# Changing an antibody against an Rrf2 family regulator

The target was an Rrf2 family transcriptional regulator from an unclassified Sulfurovum.

Target sequence, whose residues carry no prefix: MIINKTQIYAIRVLELLAQHKETPISAKTISQTLDIPYKYLTRVMTKLSLCQLIDSYRGKEGGFVIAKSPLEIQLQDIVDIFSNESPHQCICADGSMCGQNGKCILHDRWQNSKESIHQSFLNTTIGELST

Starting antibody Fv, with heavy (H:) and light (L:) chains each numbered sequentially: VH: DVQLQESGPSLVKPSQTLSLTCSVTGDSSGIHIWSWIRKFPGNRLEYMGYVRRSGDTNYNPSLKSRISITRDTSKNQYYLDLNSVTTEDTATYYCANLAYGYWGQGTLVTVSA VL: DIVLTQSPATLSVTPGNSVSLSCRASQSIENDLHWYQQKSHESPRLLIKFATKLLSGIPSRFSGSGSGTDFTLSINSVETEDFGMYFCQQFEDEPFTFGGGTKLEIK

Modelled complex:
């Protein structure tokens, strides 16, 4: 639920690339601009590329570009890519409060809270952040 | 919507090159990675490799020197060449985008003398 | 290569009952696991991505859980249209790999 460090790095990378549109930016430049350790950045960017949110170009003038409209990339998408949390996971870590039908008694209230956060926050797009 | 269609020969002789085409129609503007996957008799699936819109490739090491995946972005087509085939290459071949779950219908290729 | 082991190989069930299908990875793959359904003479259909994210249009009786090495696909109240093969697929590390599949069949 809380936005973790990897997700913050991914959001900042996507925001930066959205501001530069189709102009490629090298991983070294991104690392320096955002103050993200290079090895960690390349791992984050590899997963973003496999999920087709960014693309890469080879060569001296190569680098990375945003690959999907920034207005189509929600924060929820980035949370999902870099999250270990199940949207249907029982909030009770050991399952001890999973009540009738395999749900803990807090499950429905927790699901409603997550939906509220989505509607108020996680539906924000990268395009909205980069303006 | 995006539609994928594999085409090519259904029968290939041992030692020849298997060549397949993936034709893509519909709005593919947000899709940058095109994969080839095959399903052997007995329902085993194998990732073969992909090509990016840029032309960069990734290949399964098990196929290393035998595989080539290329593209023609002006025709919106993606190609698989698998060299020196044997009867063990008999499979249903799919082109796909694994990130969004788009798959072609598949084409059965039999390698037989 | 990351090996995905699915169990059981075949699961016989009466419609209306619930089932769970297991996928175990040979090393941690975090949440980088997809679940597919494949019926006879059809292409694989993506059900769940990132271990737990149900795709739009997939019935809510399907759910995914797990992270790291142990993953589960659950089908609450199996319907006759659910019979077929189920595969897990990882994309944590190249080459991407698939599990051997679980056949869900009518009892």
């Amino acid at each position: 639920m809380i936005i973790n460090k990897t997700q913050i790095y991914a959001i900042r990378v996507l925001e930066l690339l959205a501001q530069h549109k189709e102009t490629p930016i090298s991983a070294k430049t991104i690392s320096q601009t955002l103050d993200i350790p290079y090895k960690y950045l390349t791992r984050v960017m590899t997963k973003l590329s496999l999920c087709q949110l960014i693309d890469s170009y080879r060569g001296k003038e190569g680098g990375f570009v945003i690959a999907k409209s920034p207005l189509e990339i929600q924060l929820q998408d980035i949370v999902d890519i870099f999250s270990n949390e199940s949207p249907h996971q029982c909030i009770c870590a050991d399952g001890s409060m999973c009540g009738q039908n395999g749900k803990c008694i807090l499950h429905d209230r927790w699901q409603n809270s997550k939906e509220s956060i989505h509607q108020s926050f996680l539906n924000t797009t990268i395009g909205e952040l980069s303006t | 919507d995006v539609q994928l269609q594999e085409s090519g020969p259904s029968l290939v002789k041992p030692s020849q090159t298997l060549s397949l085409t993936c034709s893509v129609t519909g709005d593919s503007s947000g899709i940058h990675i095109w994969s080839w996957i095959r399903k052997f008799p007995g329902n085993r699936l194998e990732y073969m490799g992909y090509v990016r819109r840029s032309g960069d490739t990734n290949y399964n090491p098990s196929l290393k020197s035998r595989i080539s995946i290329t593209r023609d972005t002006s025709k919106n087509q993606y190609y698989l060449d698998l060299n020196s085939v044997t009867t063990e290459d008999t499979a249903t071949y799919y082109c796909a985008n694994l990130a969004y779950g788009y798959w072609g219908q598949g084409t059965l290729v039999t390698v037989s003398a | 290569d990351i090996v995905l082991t699915q169990s059981p190989a075949t699961l016989s069930v009466t419609p209306g009952n619930s089932v769970s299908l297991s996928c175990r990875a040979s090393q941690s793959i975090e949440n980088d696991l997809h679940w597919y359904q494949q019926k006879s003479h059809e292409s694989p259909r993506l059900l769940i991505k990132f271990a737990t994210k149900l795709l739009s249009g997939i019935p809510s009786r399907f759910s995914g859980s797990g992270s790291g090495t142990d993953f589960t696909l659950s089908i609450n109240s199996v319907e006759t249209e659910d019979f077929g093969m189920y595969f897990c697929q990882q994309f944590e590390d190249e080459p991407f790999t698939f599990g051997g599949g679980t056949k869900l069949e009518i009892k």

All structures and changes in binding were computed, and none was measured.

## The Q52 region and the E85 loop

Step 1 paired H:I31L with L:T52I. H:I31 had only grazed Q52, while L:T52 lay against S86 and P87. The pair scored above the start and became the running best. H:L31 remained marginal, L:I52 met E85, and H:Y100 gained a hydrogen bond to the C51 backbone, although H:H32 lost hold of A67. Neither change could be credited alone.

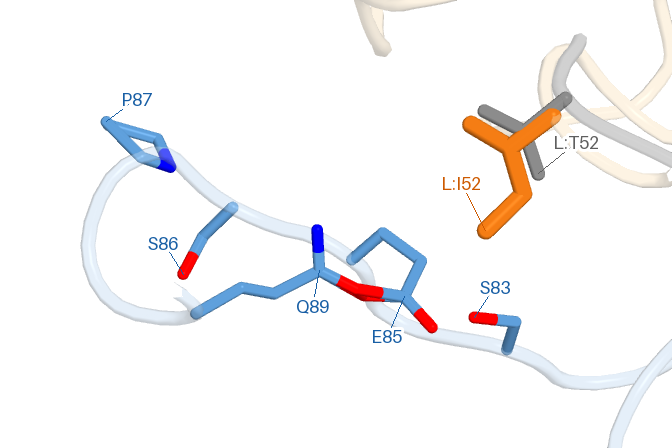
L:T52I near E85, S86 and P87, with the old side chain gray, the new one orange and target residues blue. Dashes in these pictures mark polar contacts in a single prediction; the discussion ignores those that don't recur across predictions.

Step 2 tried H:D56G and L:K53R, at residues that formed salt bridges with R58 and D80, respectively. Predicted affinity was lower. Arginine kept the D80 bridge, but glycine had no steady contact, so the loss at R58 may have contributed.

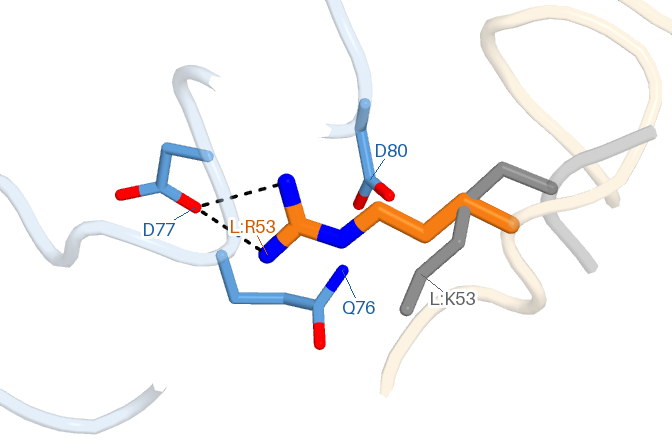
L:K53R beside Q76, D77 and D80.

Step 3 made L:I52L, where isoleucine rested against E85. The score was about level, and isoleucine stayed. Leucine reached S86 and P87 too, but the wider contact apparently added little.

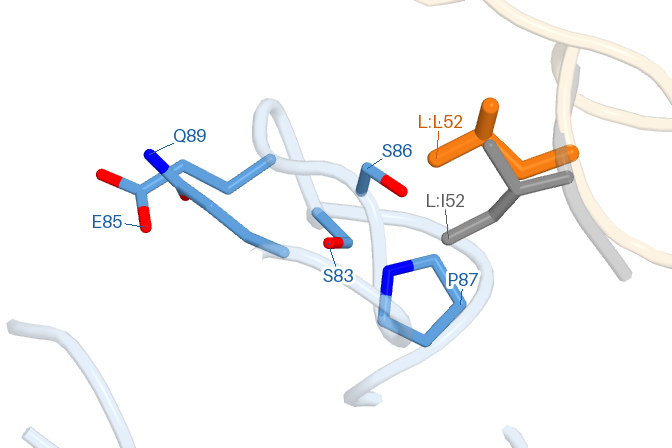
L:I52L beside E85, S86 and P87.

Step 4 introduced H:H32F in CDR-H1. The histidine touched Q52 and D55 and hydrogen-bonded to Q52 through its backbone. This brought a predicted gain and was carried forward. Phenylalanine preserved those contacts and added A67, suggesting that a larger, nonpolar ring covered this patch better.

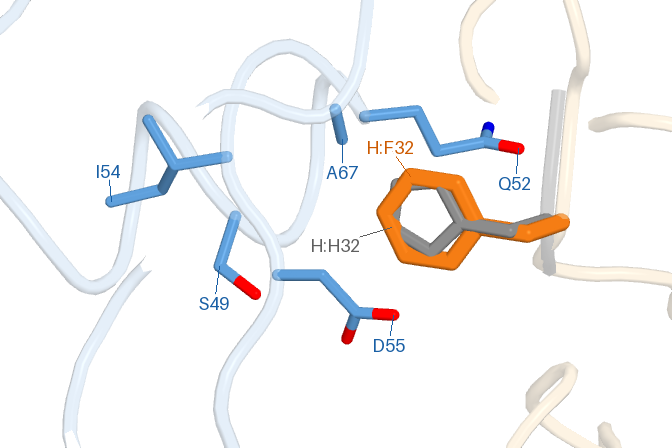
H:H32F among Q52, D55 and A67.

## The CDR3 loops

Step 5 made H:Y100F, removing the hydroxyl from a tyrosine that hydrogen-bonded to the C51 backbone. The design was predicted to bind far worse. No reliable arrangement of the complex emerged, so the hydroxyl was probably an important anchor.

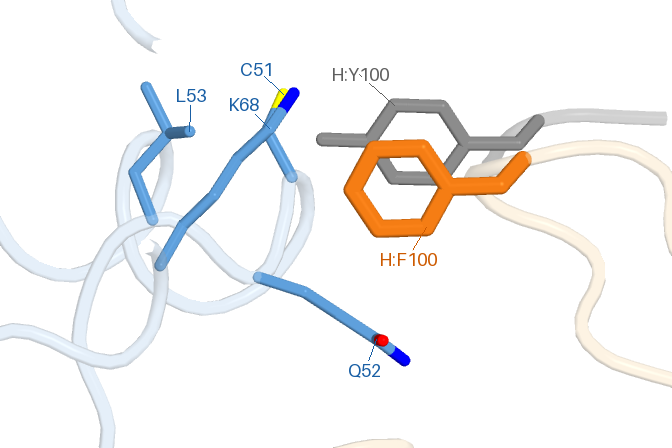
H:Y100F near C51, Q52 and K68.

Step 6 combined the same H:Y100F with L:E92H, at a glutamate without lasting target contact. It scored far below the running best. The antibody's placement was again uncertain, and the missing hydroxyl seemed explanation enough.

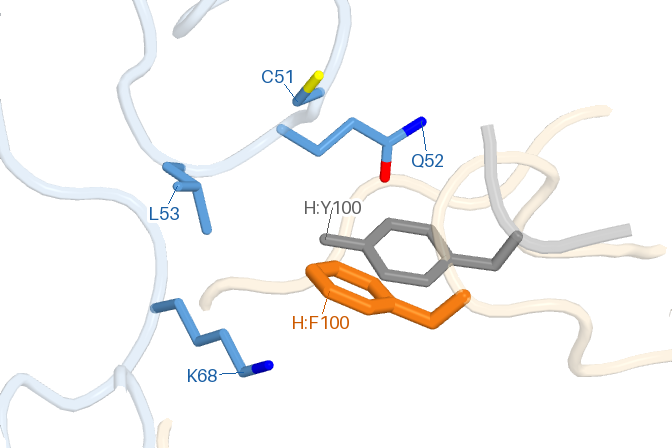
H:Y100F with C51, Q52, L53 and K68.

Step 7 joined L:E92H to L:P95R, where neither original residue steadily touched the target. Predicted affinity was higher, and both changes entered the running best. The new side chains made no steady contact either. Nearby, L:E94 took over L50 from L:F91 and L:F96, while H:Y100 settled against Q52. The loop may have shifted, but the contacts gave no clear explanation.

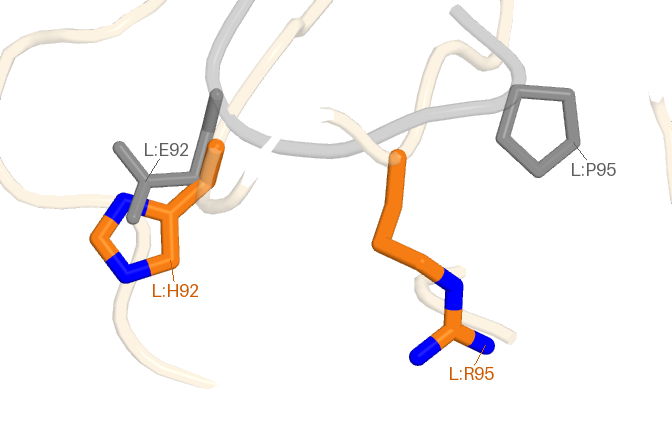
L:E92H and L:P95R, with no target residue close enough to be drawn.

## Around Q52, R58 and K47

Step 8 tested H:L31N and H:D56R. The leucine skimmed Q52, and the aspartate paired with R58. Predicted binding was essentially unchanged, so neither was kept. Asparagine hydrogen-bonded to Q52, while arginine lay against the like-charged R58. A benefit may have offset a penalty, or both positions may have mattered little.

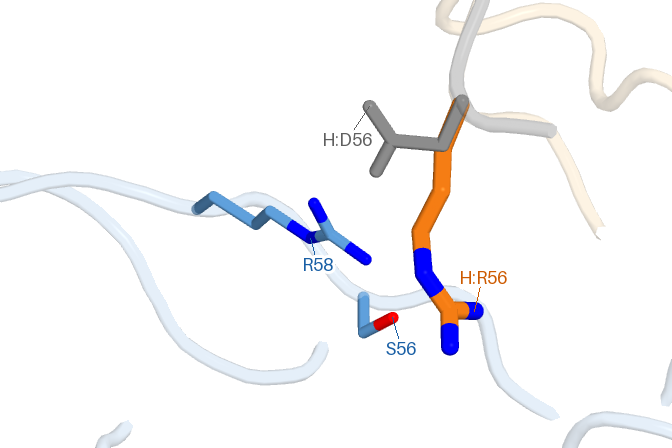
H:D56R near S56 and R58.

Step 9 combined H:F32Y with L:F91I, replacing rings that lay against Q52, D55 and A67, and against K47, respectively. The result was a large predicted loss. Tyrosine gained a hydrogen bond to the A67 backbone, but isoleucine left K47 and only brushed L50. The salt bridge from H:R53 to D55 also disappeared. Either change could have been responsible.

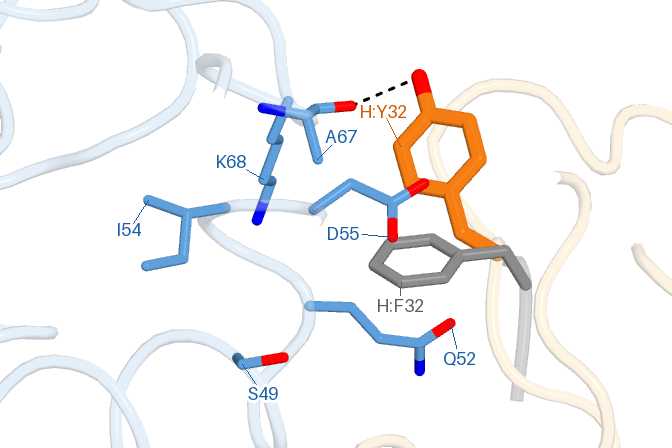
H:F32Y among Q52, D55 and A67.

Step 10 changed that K47 contact alone, with L:F91V. It scored far below the running best. Valine, like isoleucine, missed K47, and the bridge from H:R53 to D55 again vanished. An aromatic face can cover a lysine's long side chain and attract its charge, which short, branched residues probably could not match here.

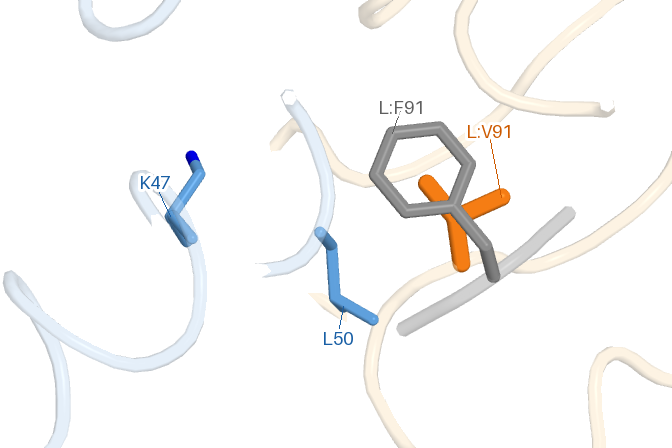
L:F91V beside K47 and L50.

Step 11 made H:A99G, at an alanine in faint contact with L50, C51 and Q52. The prediction hardly moved, and alanine stayed. Glycine still grazed L50 and Q52, so the methyl group seemed to contribute little.

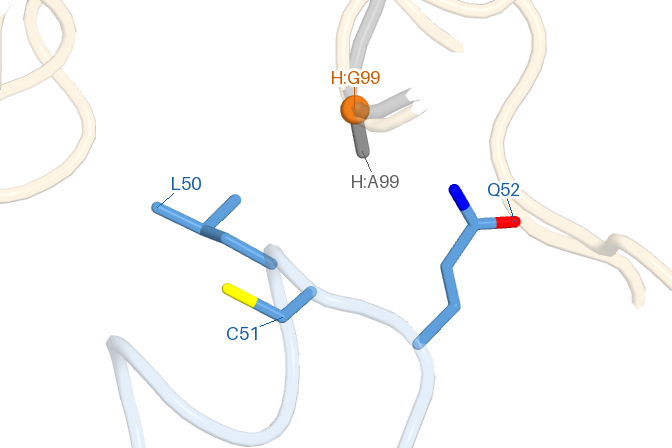
H:A99G near L50, C51 and Q52.

## The S49 to Q52 stretch and the E85 loop

Step 12 paired H:R52W with L:I52L. The arginine hydrogen-bonded to S49, and the isoleucine by then spanned E85, S86 and P87. The design was predicted to bind worse. Tryptophan touched S49 without the hydrogen bond, and H:Y100 lost its bond to C51. Leucine kept its contacts and had been neutral in step 3, making tryptophan the likelier cause.

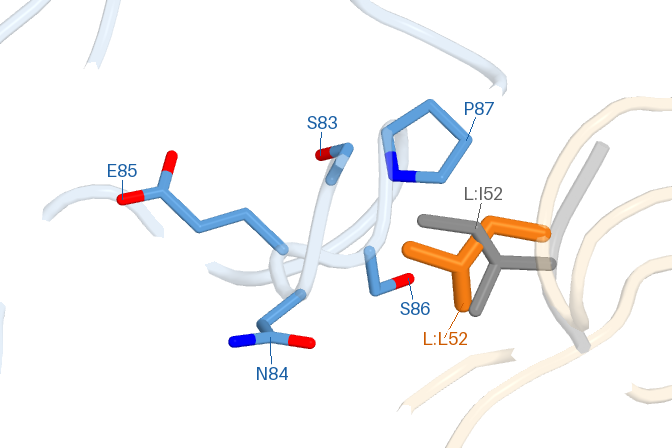
L:I52L alongside E85, S86 and P87.

Step 13 tried H:I33V and H:D56V. The isoleucine lay against Q52 and bonded to it through the backbone, while the aspartate bridged to R58. Predicted affinity fell. H:V33 kept both Q52 interactions, and H:V56 touched R58 without a complementary charge. The smaller side chain at H:33 or the lost bridge could have been the cost.

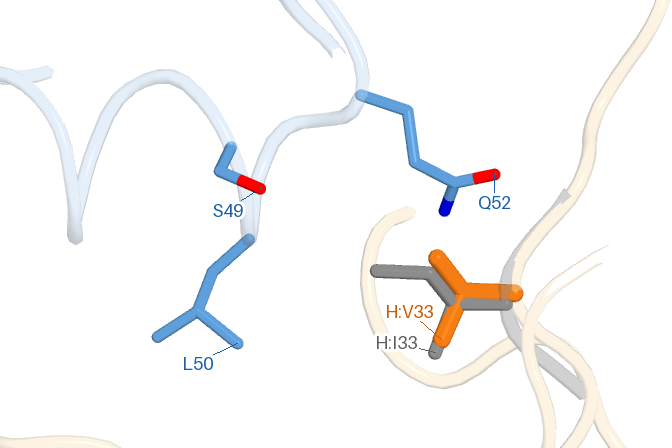
H:I33V near S49, L50 and Q52.

Step 14 restored threonine with L:I52T, where isoleucine covered E85 through P87. It scored about the same, and the running best stood. Threonine retained only P87, again suggesting that coverage of this loop mattered little.

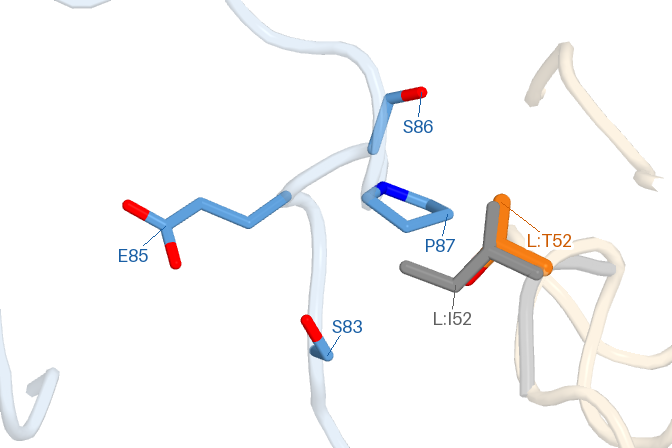
L:I52T next to E85, S86 and P87.

## The CDR1 loops and Q52

Step 15 made H:F32N, replacing the ring against Q52, D55 and A67. It gave a predicted loss. Asparagine hydrogen-bonded to D55 but gave up A67, while H:R53 lost its D55 bridge and H:Y100 bonded to K68 instead of C51. A small polar group seemed a poor substitute for the ring's broad surface.

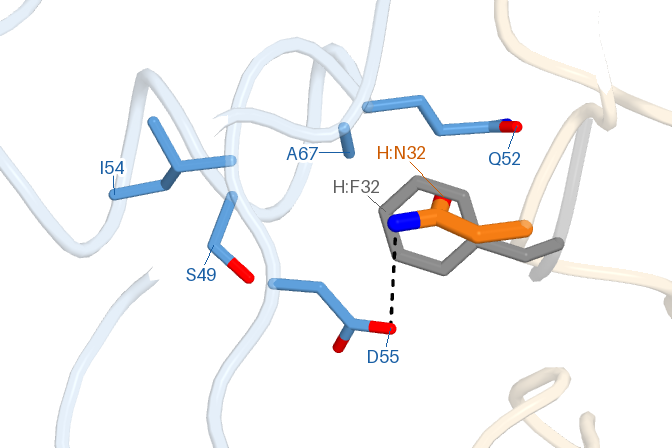
H:F32N among Q52, D55 and A67.

Step 16 changed that same ring with H:F32L and added L:D32R, at an aspartate salt-bridged to K47. Predicted affinity was far lower. The complex could not be modelled reliably, leaving the new contacts unknown. Repulsion between arginine and K47 was plausible, but losing the ring may also have mattered.

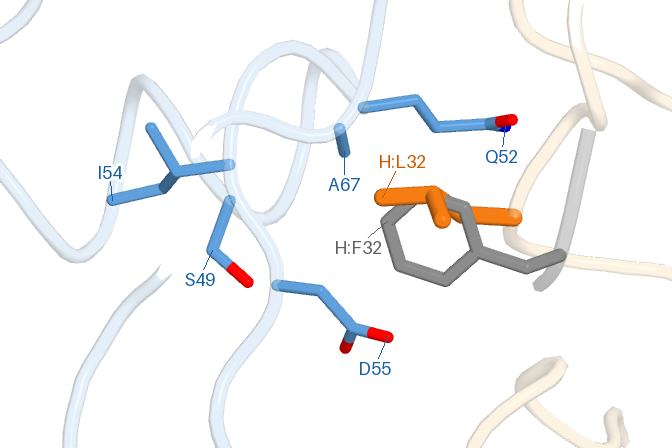
H:F32L with Q52, D55 and A67.

Step 17 made H:N97D in CDR-H3, where asparagine hydrogen-bonded to Q52. It scored below the running best. Aspartate kept a bond to Q52, so the contacts did not explain the drop, though a charge can be costly to shield from water.

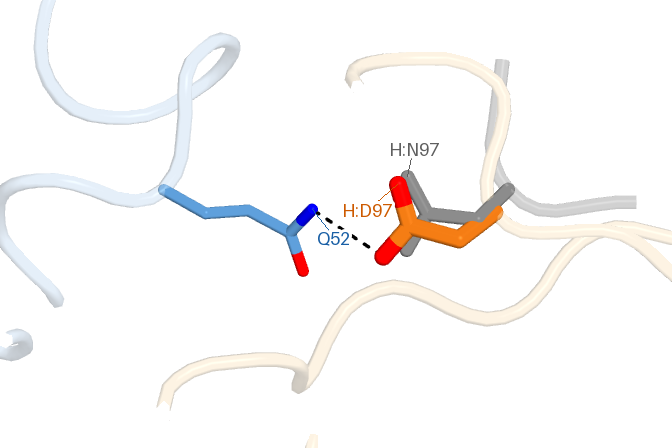
H:N97D beside Q52.

## What the target wants

The overall best came from step 7 and carried H:I31L, H:H32F, L:T52I, L:E92H and L:P95R. It was predicted to bind far better than the start, with a confidently modelled interface.

Its sequences were: VH: DVQLQESGPSLVKPSQTLSLTCSVTGDSSGLFIWSWIRKFPGNRLEYMGYVRRSGDTNYNPSLKSRISITRDTSKNQYYLDLNSVTTEDTATYYCANLAYGYWGQGTLVTVSA VL: DIVLTQSPATLSVTPGNSVSLSCRASQSIENDLHWYQQKSHESPRLLIKFAIKLLSGIPSRFSGSGSGTDFTLSINSVETEDFGMYFCQQFHDERFTFGGGTKLEIK

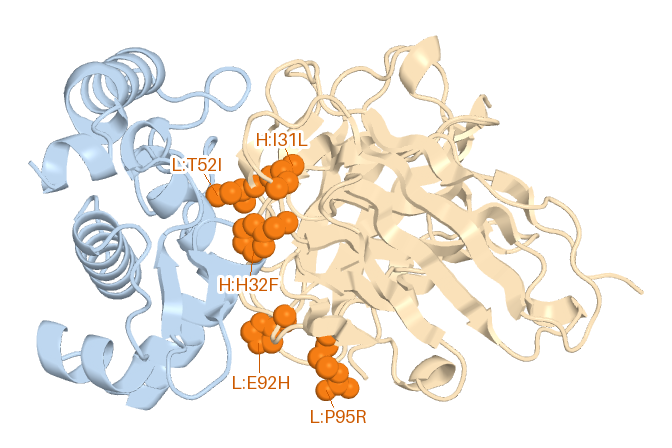
The whole final complex, with the target pale blue, the antibody pale orange and side chains that differ from the start as orange spheres.

The predictions favored an interface built around two sites. At C51, Q52, D55 and A67, they preferred a phenylalanine ring at H:32, a tyrosine with its hydroxyl at H:100 and a neutral asparagine at H:97. At K47, they preferred an aromatic ring at L:91, with the acidic L:D32 alongside.

Paired changes gave weaker support for keeping H:R52 against S49 and isoleucine at H:33, and for the combination of L:H92 and L:R95. The best design also bridged H:R53 to D55, L:K53 to D80 and H:D56 to R58, though the evidence for needing that last bridge was mixed. L:52 tolerated threonine, leucine or isoleucine, and H:99 tolerated glycine.

The predictions argued most strongly against removing the H:Y100 hydroxyl or shrinking L:F91 to a branched aliphatic residue. They also disfavored asparagine at H:32, aspartate at H:97 and, less certainly, a positive charge facing K47.